# Shaping a minibinder for 4-hydroxybenzoyl-CoA thioesterase

The target is 4-hydroxybenzoyl-CoA thioesterase from Pseudomonadota: MSSNPAACWEFSPAFHDCDPMNVVWHGNYFRYLENARCHLLRQHDYDYPQMLEGGHLWPVVDARIKYIRPLRYGQSLQVDAEVVEWENRLKINYRISDRDSGELLTRAHTIQVAVDVASGEMLYVCPSILWQRLGVQRQ

The starting design is a 90-residue minibinder: SDEEDDDESDERIQEVVRLAVRMMRKLQESGGGSELDEDDLAEFRALFRGLSPEQVRRFIRRILRVIREDSSLSYADLVSLFAKILERHQ

Predicted complex (target, then binder):
């Protein structure tokens, strides 16, 4: 329950992420989610090299972002990423918050599935190497 | 003979590796791969799909070694290349 794999990734929006009003354009949020996910997975030695060595790709097949409050240039932000499903798909929940105030600004999730590189087929059950690296038991 | 088949298989794997490296460099230059030649993609897809599962494993090991030894290449480019050859049903 509370032992799900999780990580916190800190960032500030880049100047080029923002419009002239210093507000982050909504499309750039996916880059922040990806960075937080990579940070989490790298801690478990399951980044691109390990996925490829296992013969797998992990395309994102679904994503949702709820824009609660705008992100702005000059803010000190963090993304809290948590793996919540790992049996048939890799689902990660994200929260973006202001580090100074603690205010929740964004909720999101991504869903990835494993694709076998050799066959090009989606795996209905995630490869067990995922569970081993995350330190979790099959759900 | 099995020995002659192995030699031809190794040469085929090396050919696919060379093509993959060339395409990864083009992806870096273009910043996203929308600039890949459709003929190059078709050639790579045909060669790759002609590999047995064991040959695919050997290809992966070899291309990953190339990436580790050449800082101008990235794993992300390889992932992008695979996404293009596997996702598109030309």
């Amino acid at each position: 329950m509370s032992s799900n794999p999780a990580a916190c990734w800190e960032f500030s929006p880049a100047f080029h992420d923002c419009d002239p009003m210093n507000v982050v354009w909504h499309g750039n949020y996916f880059r922040y989610l990806e960075n937080a996910r990579c940070h989490l997975l790298r801690q478990h030695d399951y980044d691109y090299p390990q996925m490829l060595e296992g013969g797998h790709l992990w395309p994102v097949v679904d994503a949702r972002i709820k824009y609660i409050r705008p992100l702005r240039y000059g803010q000190s932000l963090q993304v809290d990423a948590e793996v919540v499903e790992w049996e048939n798909r890799l689902k990660i929940n994200y929260r973006i918050s202001d580090r100074d105030s603690g205010e929740l600004l964004t909720r999101a999730h991504t869903i990835q599935v494993a694709v076998d590189v050799a066959s090009g087929e989606m795996l209905y059950v995630c490869p067990s190497i995922l569970w081993q690296r995350l330190g979790v038991q099959r759900q | 003979s099995d020995e002659e088949d192995d030699d031809e298989s190794d040469e085929r794997i090396q050919e696919v590796v060379r093509l993959a490296v060339r395409m990864m460099r083009k992806l870096q230059e273009s910043g996203g791969g929308s600039e890949l030649d459709e003929d190059d993609l078709a050639e790579f897809r045909a060669l790759f799909r002609g590999l047995s599962p064991e040959q695919v494993r050997r290809f992966i090991r070899r291309i990953l070694r190339v990436i580790r030894e050449d800082s101008s290449l990235s794993y992300a480019d390889l992932v992008s290349l695979f996404a293009k050859i596997l996702e598109r049903h030309q």

The binder's third and fourth helices lie against a mostly nonpolar patch of the target. Tyr48, Pro49, Leu52 and Glu53 form the helical part of this patch, while loops supply Leu57, Val117, Ala118 and Gly120.

All structures and binding effects here are computed, not measured. Each trial makes one replacement in the running best, which begins as the starting design.

## Trial 1: L86D

The binder's Leu86, in helix 4, rests against the target's Gly120. Carrying L86D, the binder is probably a weaker binder than the running best, and it has no reliable modelled pose. Aspartate likely makes a poor substitute because it puts a charge where leucine offers a nonpolar surface.

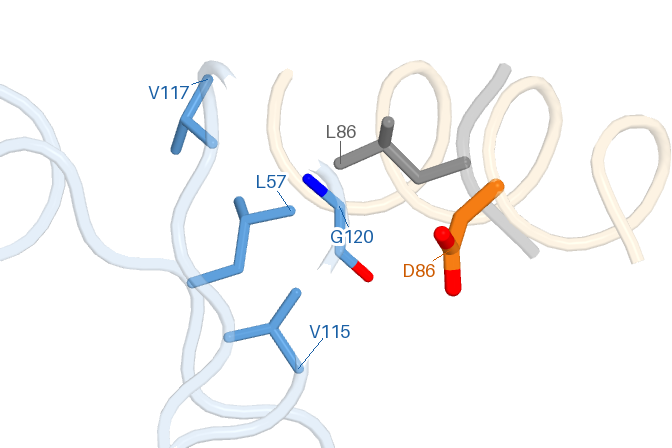
L86D near the target's Leu57, Val115, Val117 and Gly120, with the old side chain gray, the new one orange and target residues blue. Each close-up shows one of several predicted models, with close polar atoms joined by dashes; only those that persist from model to model count as bonds in the text.

## Trial 2: R68D

Arg68, in the binder's helix 3, makes no consistent contact with the target. Computationally, R68D binds unfavorably compared with the running best, and its placement becomes uncertain. Contacts don't explain this, though the new negative charge might be unwelcome near the target's Glu53.

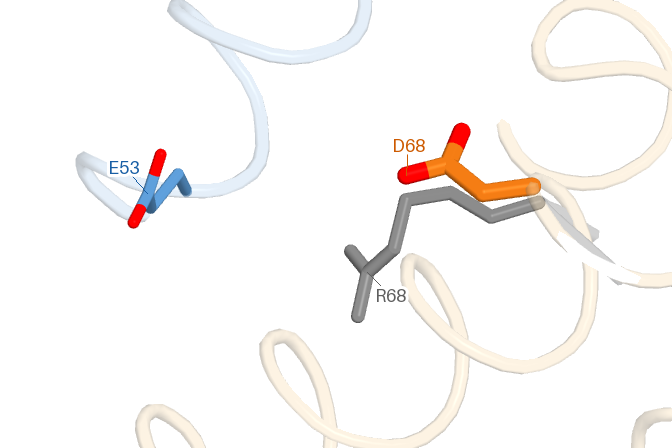
R68D beside the target's Glu53.

## Trial 3: R49Q

The binder's Arg49, in helix 2, also lacks a steady partner on the target. The R49Q variant's affinity probably sinks below that of the running best. No dependable pose emerges, and no direct contact accounts for the loss.

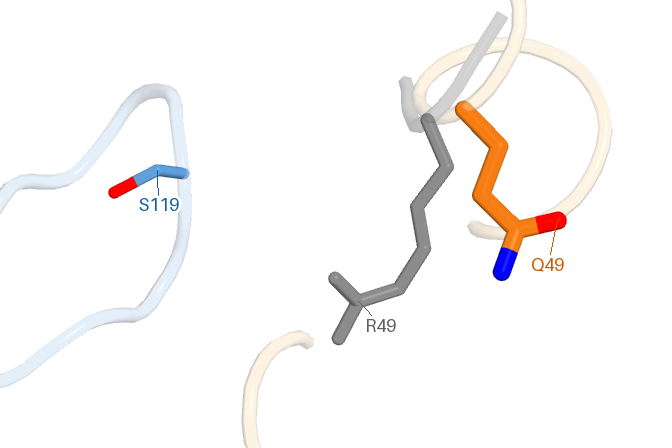
R49Q laid onto the earlier design's pose, with the target's Ser119.

## Trial 4: F82R

Phe82, in the binder's helix 4, nestles among the target's Leu52, Leu57 and Val117. With F82R, predicted binding is far weaker than for the running best, and the pose is unresolved. These three hydrocarbon side chains probably offer arginine nothing to offset the cost of burying its charge.

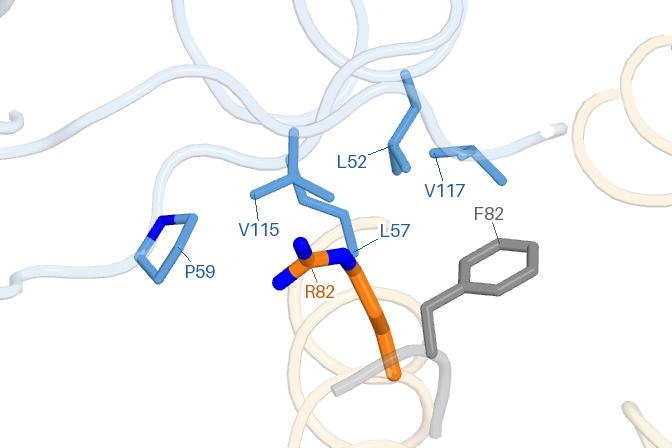
F82R laid onto the earlier design's pose, with the target's Leu52, Leu57, Pro59, Val115 and Val117.

## Trial 5: F82Y

F82Y adds a hydroxyl to the same binder ring, which touches the target's Leu52, Leu57 and Val117. Computationally, the variant binds unfavorably compared with the running best and cannot be placed with confidence. Keeping the ring seems less damaging than introducing arginine, but the hydroxyl may lack room or a hydrogen-bond partner.

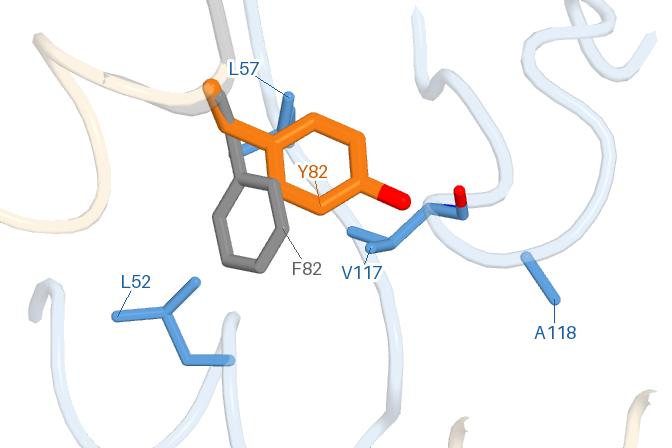
F82Y laid onto the earlier design's pose, with the target's Leu52, Leu57, Val117 and Ala118.

## Trial 6: Y75R

The binder's Tyr75, in helix 4, leans on the target's Tyr48 and Pro49. The Y75R variant's affinity probably falls far below that of the running best, with no trustworthy pose. A long, charged side chain is plausibly a poor match for these two rings.

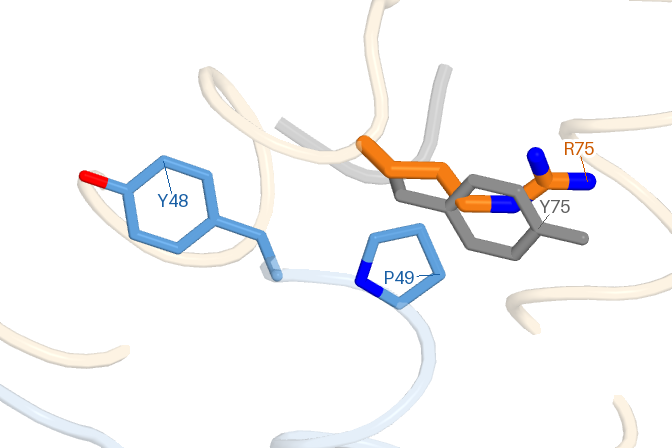
Y75R beside the target's Tyr48 and Pro49.

## Trial 7: I60P

Ile60, in the binder's helix 3, spans the target's Leu52 and Val117. Carrying I60P, the binder is probably much weaker than the running best, and its position is uncertain. Proline cannot donate a backbone hydrogen bond, so it may distort the helix as well as give up isoleucine's packing.

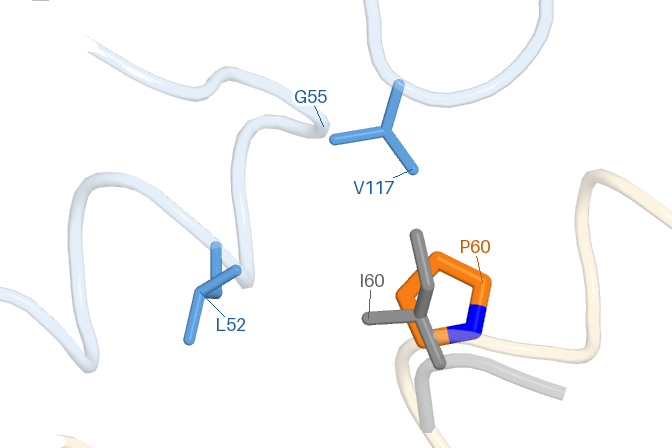
I60P laid onto the earlier design's pose, with the target's Leu52, Gly55 and Val117.

## Trial 8: L64T

One turn along, the binder's Leu64 lies against the target's Leu52 and Glu53. Computationally, L64T binds less well than the running best and settles into no clear pose. Threonine is shorter and more polar, so it likely covers the target's leucine less well.

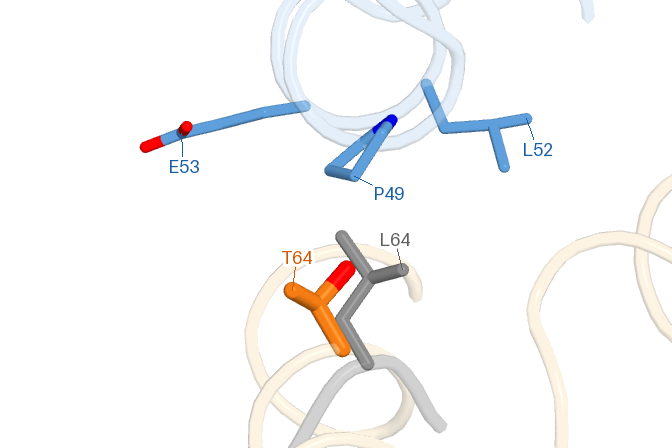
L64T with the target's Pro49, Leu52 and Glu53.

## Trial 9: V79A

Val79, in the binder's helix 4, fits against the target's Tyr48 and Leu52. The V79A variant's predicted affinity drops far below that of the running best, and no reliable pose remains. Removing two methyl groups probably leaves a gap in the middle of the interface.

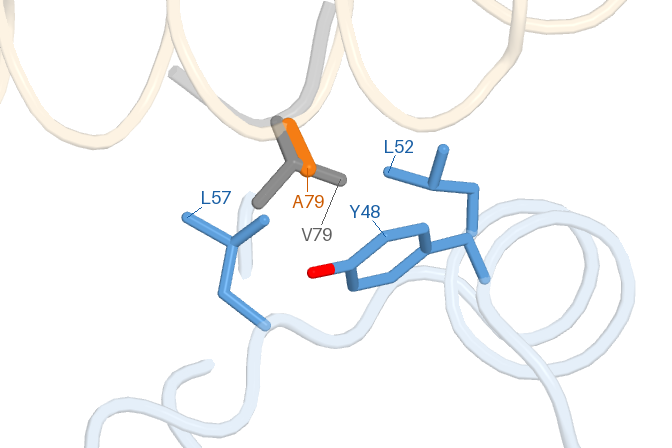
V79A laid onto the earlier design's pose, with the target's Tyr48, Leu52 and Leu57.

## Trial 10: F82W

F82W enlarges the binder ring that sits among the target's Leu52, Leu57 and Val117. The variant is probably a far weaker binder than the running best, and its docking is uncertain. Tryptophan may simply be too bulky. With arginine and tyrosine also losing, this spot appears to select for both size and nonpolar character.

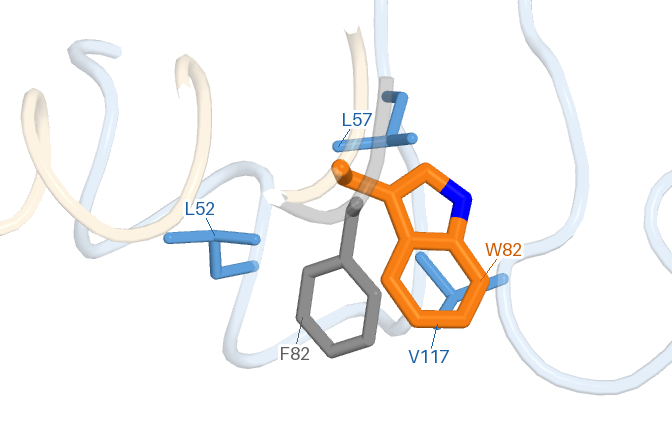
F82W laid onto the earlier design's pose, with the target's Leu52, Leu57 and Val117.

## Trial 11: A83F

The binder's Ala83, in helix 4, only grazes the target's Leu57. Computationally, A83F binds favorably compared with the running best, and it is carried forward. The new ring lies against the target's Leu57 and Pro59, while the binder's Leu86 gains contact with the target's Val117. Phenylalanine likely covers nonpolar loop surface that alanine is too short to reach.

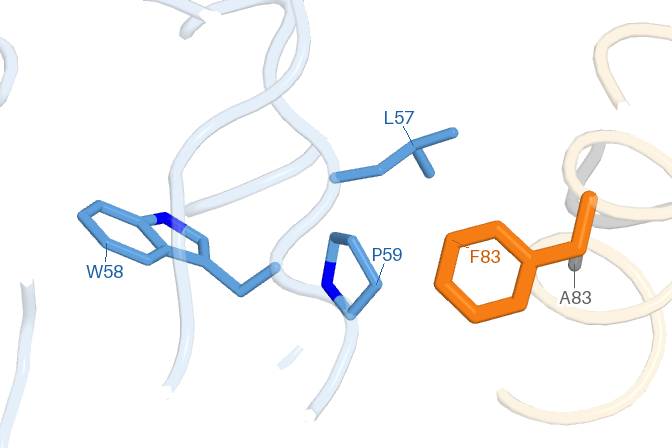
A83F with the target's Leu57, Trp58 and Pro59.

## Trial 12: A76K

In the running best, the binder's Ala76, in helix 4, just brushes the target's Tyr48. The A76K variant's affinity probably rises above that of the running best, so it joins A83F. Lys76 lies along the target's Tyr48 and forms a salt bridge with its Glu34. Both parts of lysine seem useful here: the hydrocarbon stem meets a ring, and the charged tip meets an acid.

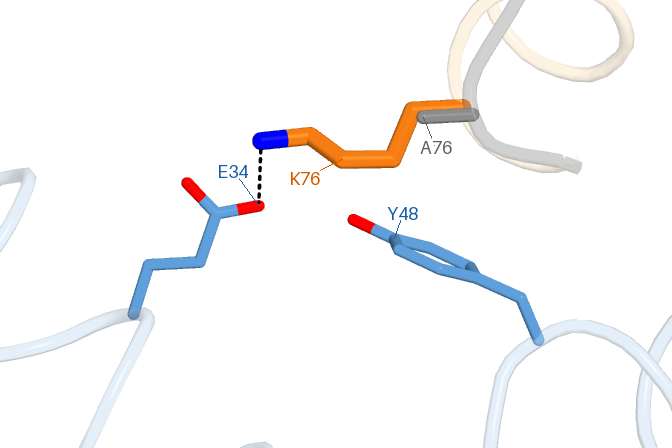
A76K with the target's Glu34 and Tyr48.

## Trial 13: F48Q

The binder's Phe48 reaches from helix 2 to the target's Val117. Carrying F48Q, the binder is probably far weaker than the running best. Glutamine only skims the target's Ala118, and the binder's Ile60 also loses touch with Val117. The ring may both cover that valine and brace the binder's helices, jobs that a polar amide would do poorly.

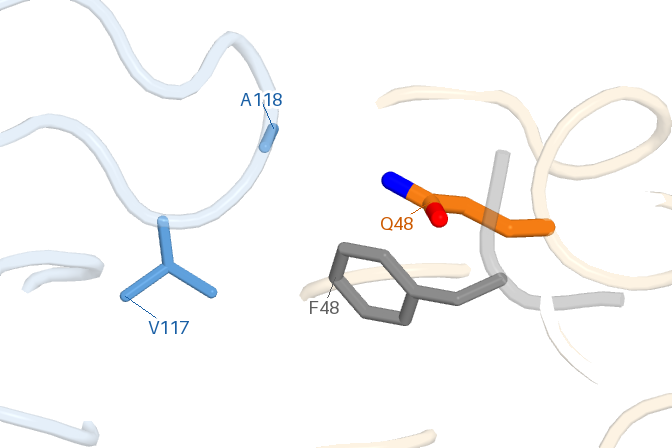
F48Q with the target's Val117 and Ala118.

## Trial 14: L64K

L64K replaces the binder leucine that touches the target's Leu52 and Glu53. Computationally, it binds much less favorably than the running best. Lys64 forms a salt bridge with Glu53 but gives up the packing on Leu52, and the binder's Ile60 slips off the target's Val117. Unlike at position 76, the ion pair comes at the expense of established nonpolar contact, which is probably worth more.

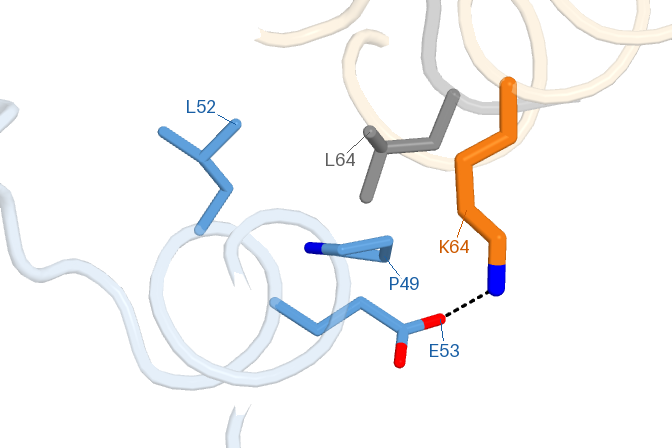
L64K with the target's Pro49, Leu52 and Glu53.

## Trial 15: Y75A

In the running best, the binder's Tyr75 rests on the target's Pro49. The Y75A variant's predicted affinity exceeds that of the running best, and it is kept alongside A83F + A76K. Ala75 touches the target's Tyr48 as well as Pro49. The binder's Leu64 also gains the target's Pro49, and its Leu78 gains Leu52. A small side chain may let the helices sit closer, which would also fit the earlier loss with arginine.

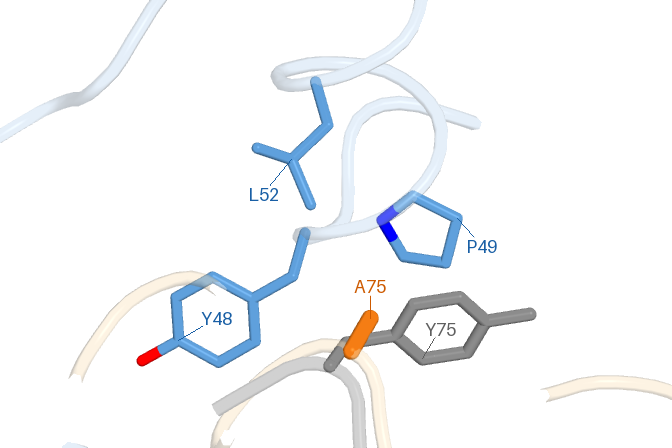
Y75A with the target's Tyr48, Pro49 and Leu52.

## Trial 16: S80Y

Ser80, in the binder's helix 4, has no regular contact with the target. Carrying S80Y, the binder is probably no different in strength from the running best, which stays in place. Tyrosine finds no lasting partner either, suggesting that extra bulk helps only where it can reach the target.

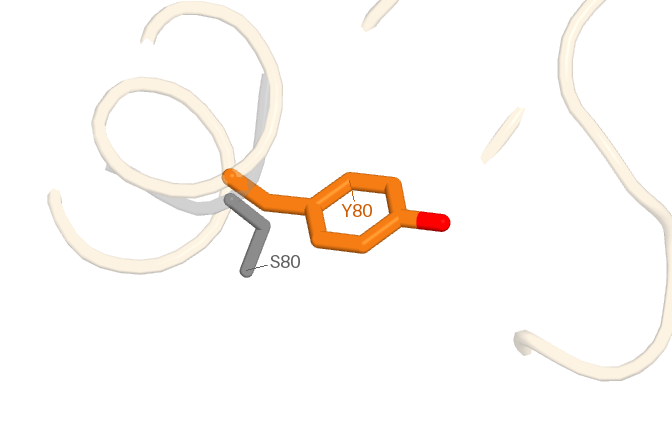
Close-up of S80Y, with no target residue near enough to be drawn.

## Trial 17: R61K

The binder's Arg61, in helix 3, makes no steady contact with the target. Computationally, R61K binds comparably to the running best and is not adopted. Lysine keeps the positive charge and also stays clear of the target, so the interface likely changes little.

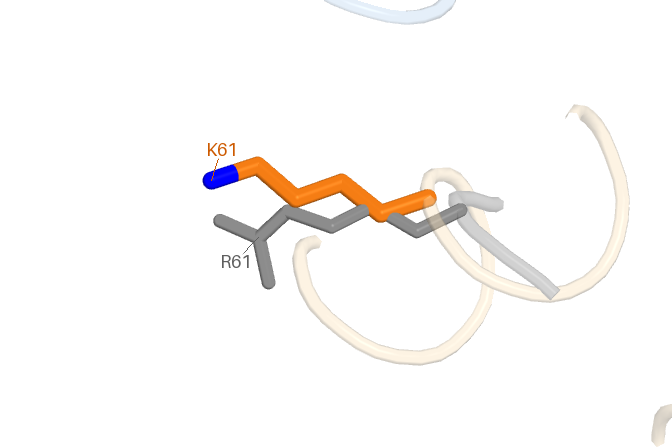
Close-up of R61K, with no target residue near enough to be drawn.

## Trial 18: L64H

The binder's Leu64 now touches the target's Pro49, Leu52 and Glu53. The L64H variant's affinity probably sinks far below that of the running best, and its pose is uncertain. Histidine's flat, polar ring likely cannot reproduce leucine's nonpolar fit, in keeping with the threonine and lysine results.

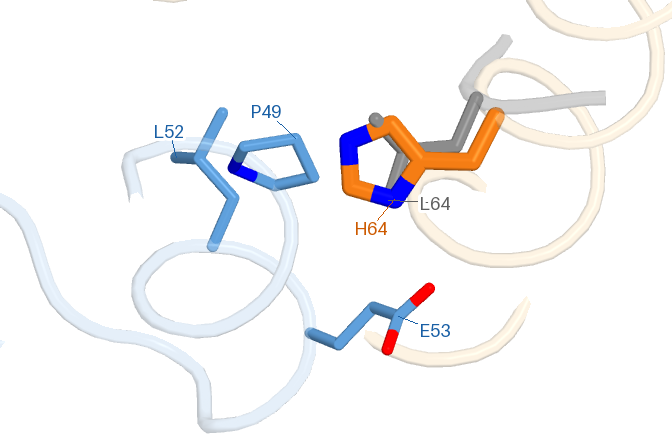
L64H with the target's Pro49, Leu52 and Glu53.

## The resulting design

The overall best carries Y75A + A76K + A83F. It has a confidently modelled interface and is predicted to bind far better than the starting design.

Its sequence is: SDEEDDDESDERIQEVVRLAVRMMRKLQESGGGSELDEDDLAEFRALFRGLSPEQVRRFIRRILRVIREDSSLSAKDLVSLFFKILERHQ

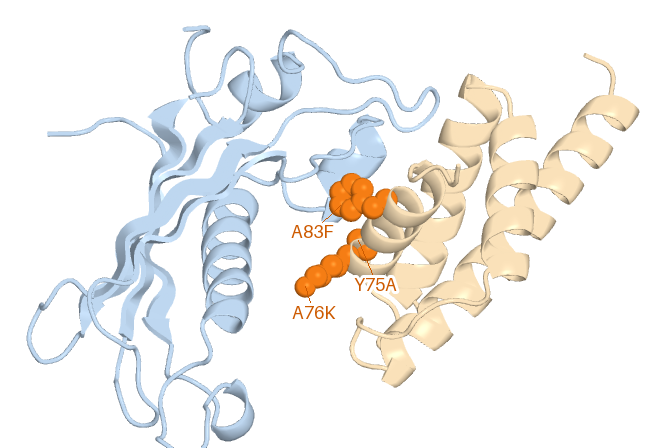
The final complex, with the target pale blue, the binder pale orange and the side chains that differ from the start as orange spheres.

## What this target wants

The predictions favor a closely fitted nonpolar core over the target's Leu52, Leu57 and Val117. On the binder, that means valine at 79, phenylalanine at 82, isoleucine at 60 and leucine at 64, with Phe48 reaching in from helix 2 and Leu86 retained at the edge. The binder's Val56 and Leu78 also make contact, though neither is tested.

Around that core, they favor phenylalanine at 83 to cover the target's Leu57 and Pro59, a small alanine at 75 against its Tyr48 and Pro49, and lysine at 76 to pair with its Glu34.

They disfavor polar or charged replacements in the core, even one that gains a salt bridge. They also argue against shrinking the binder's Val79, enlarging Phe82, or placing proline at 60 or arginine at 75. The binder's Arg49 and Arg68 appear worth keeping despite having no steady target contact, while the replacements tried at 61 and 80 make little predicted difference.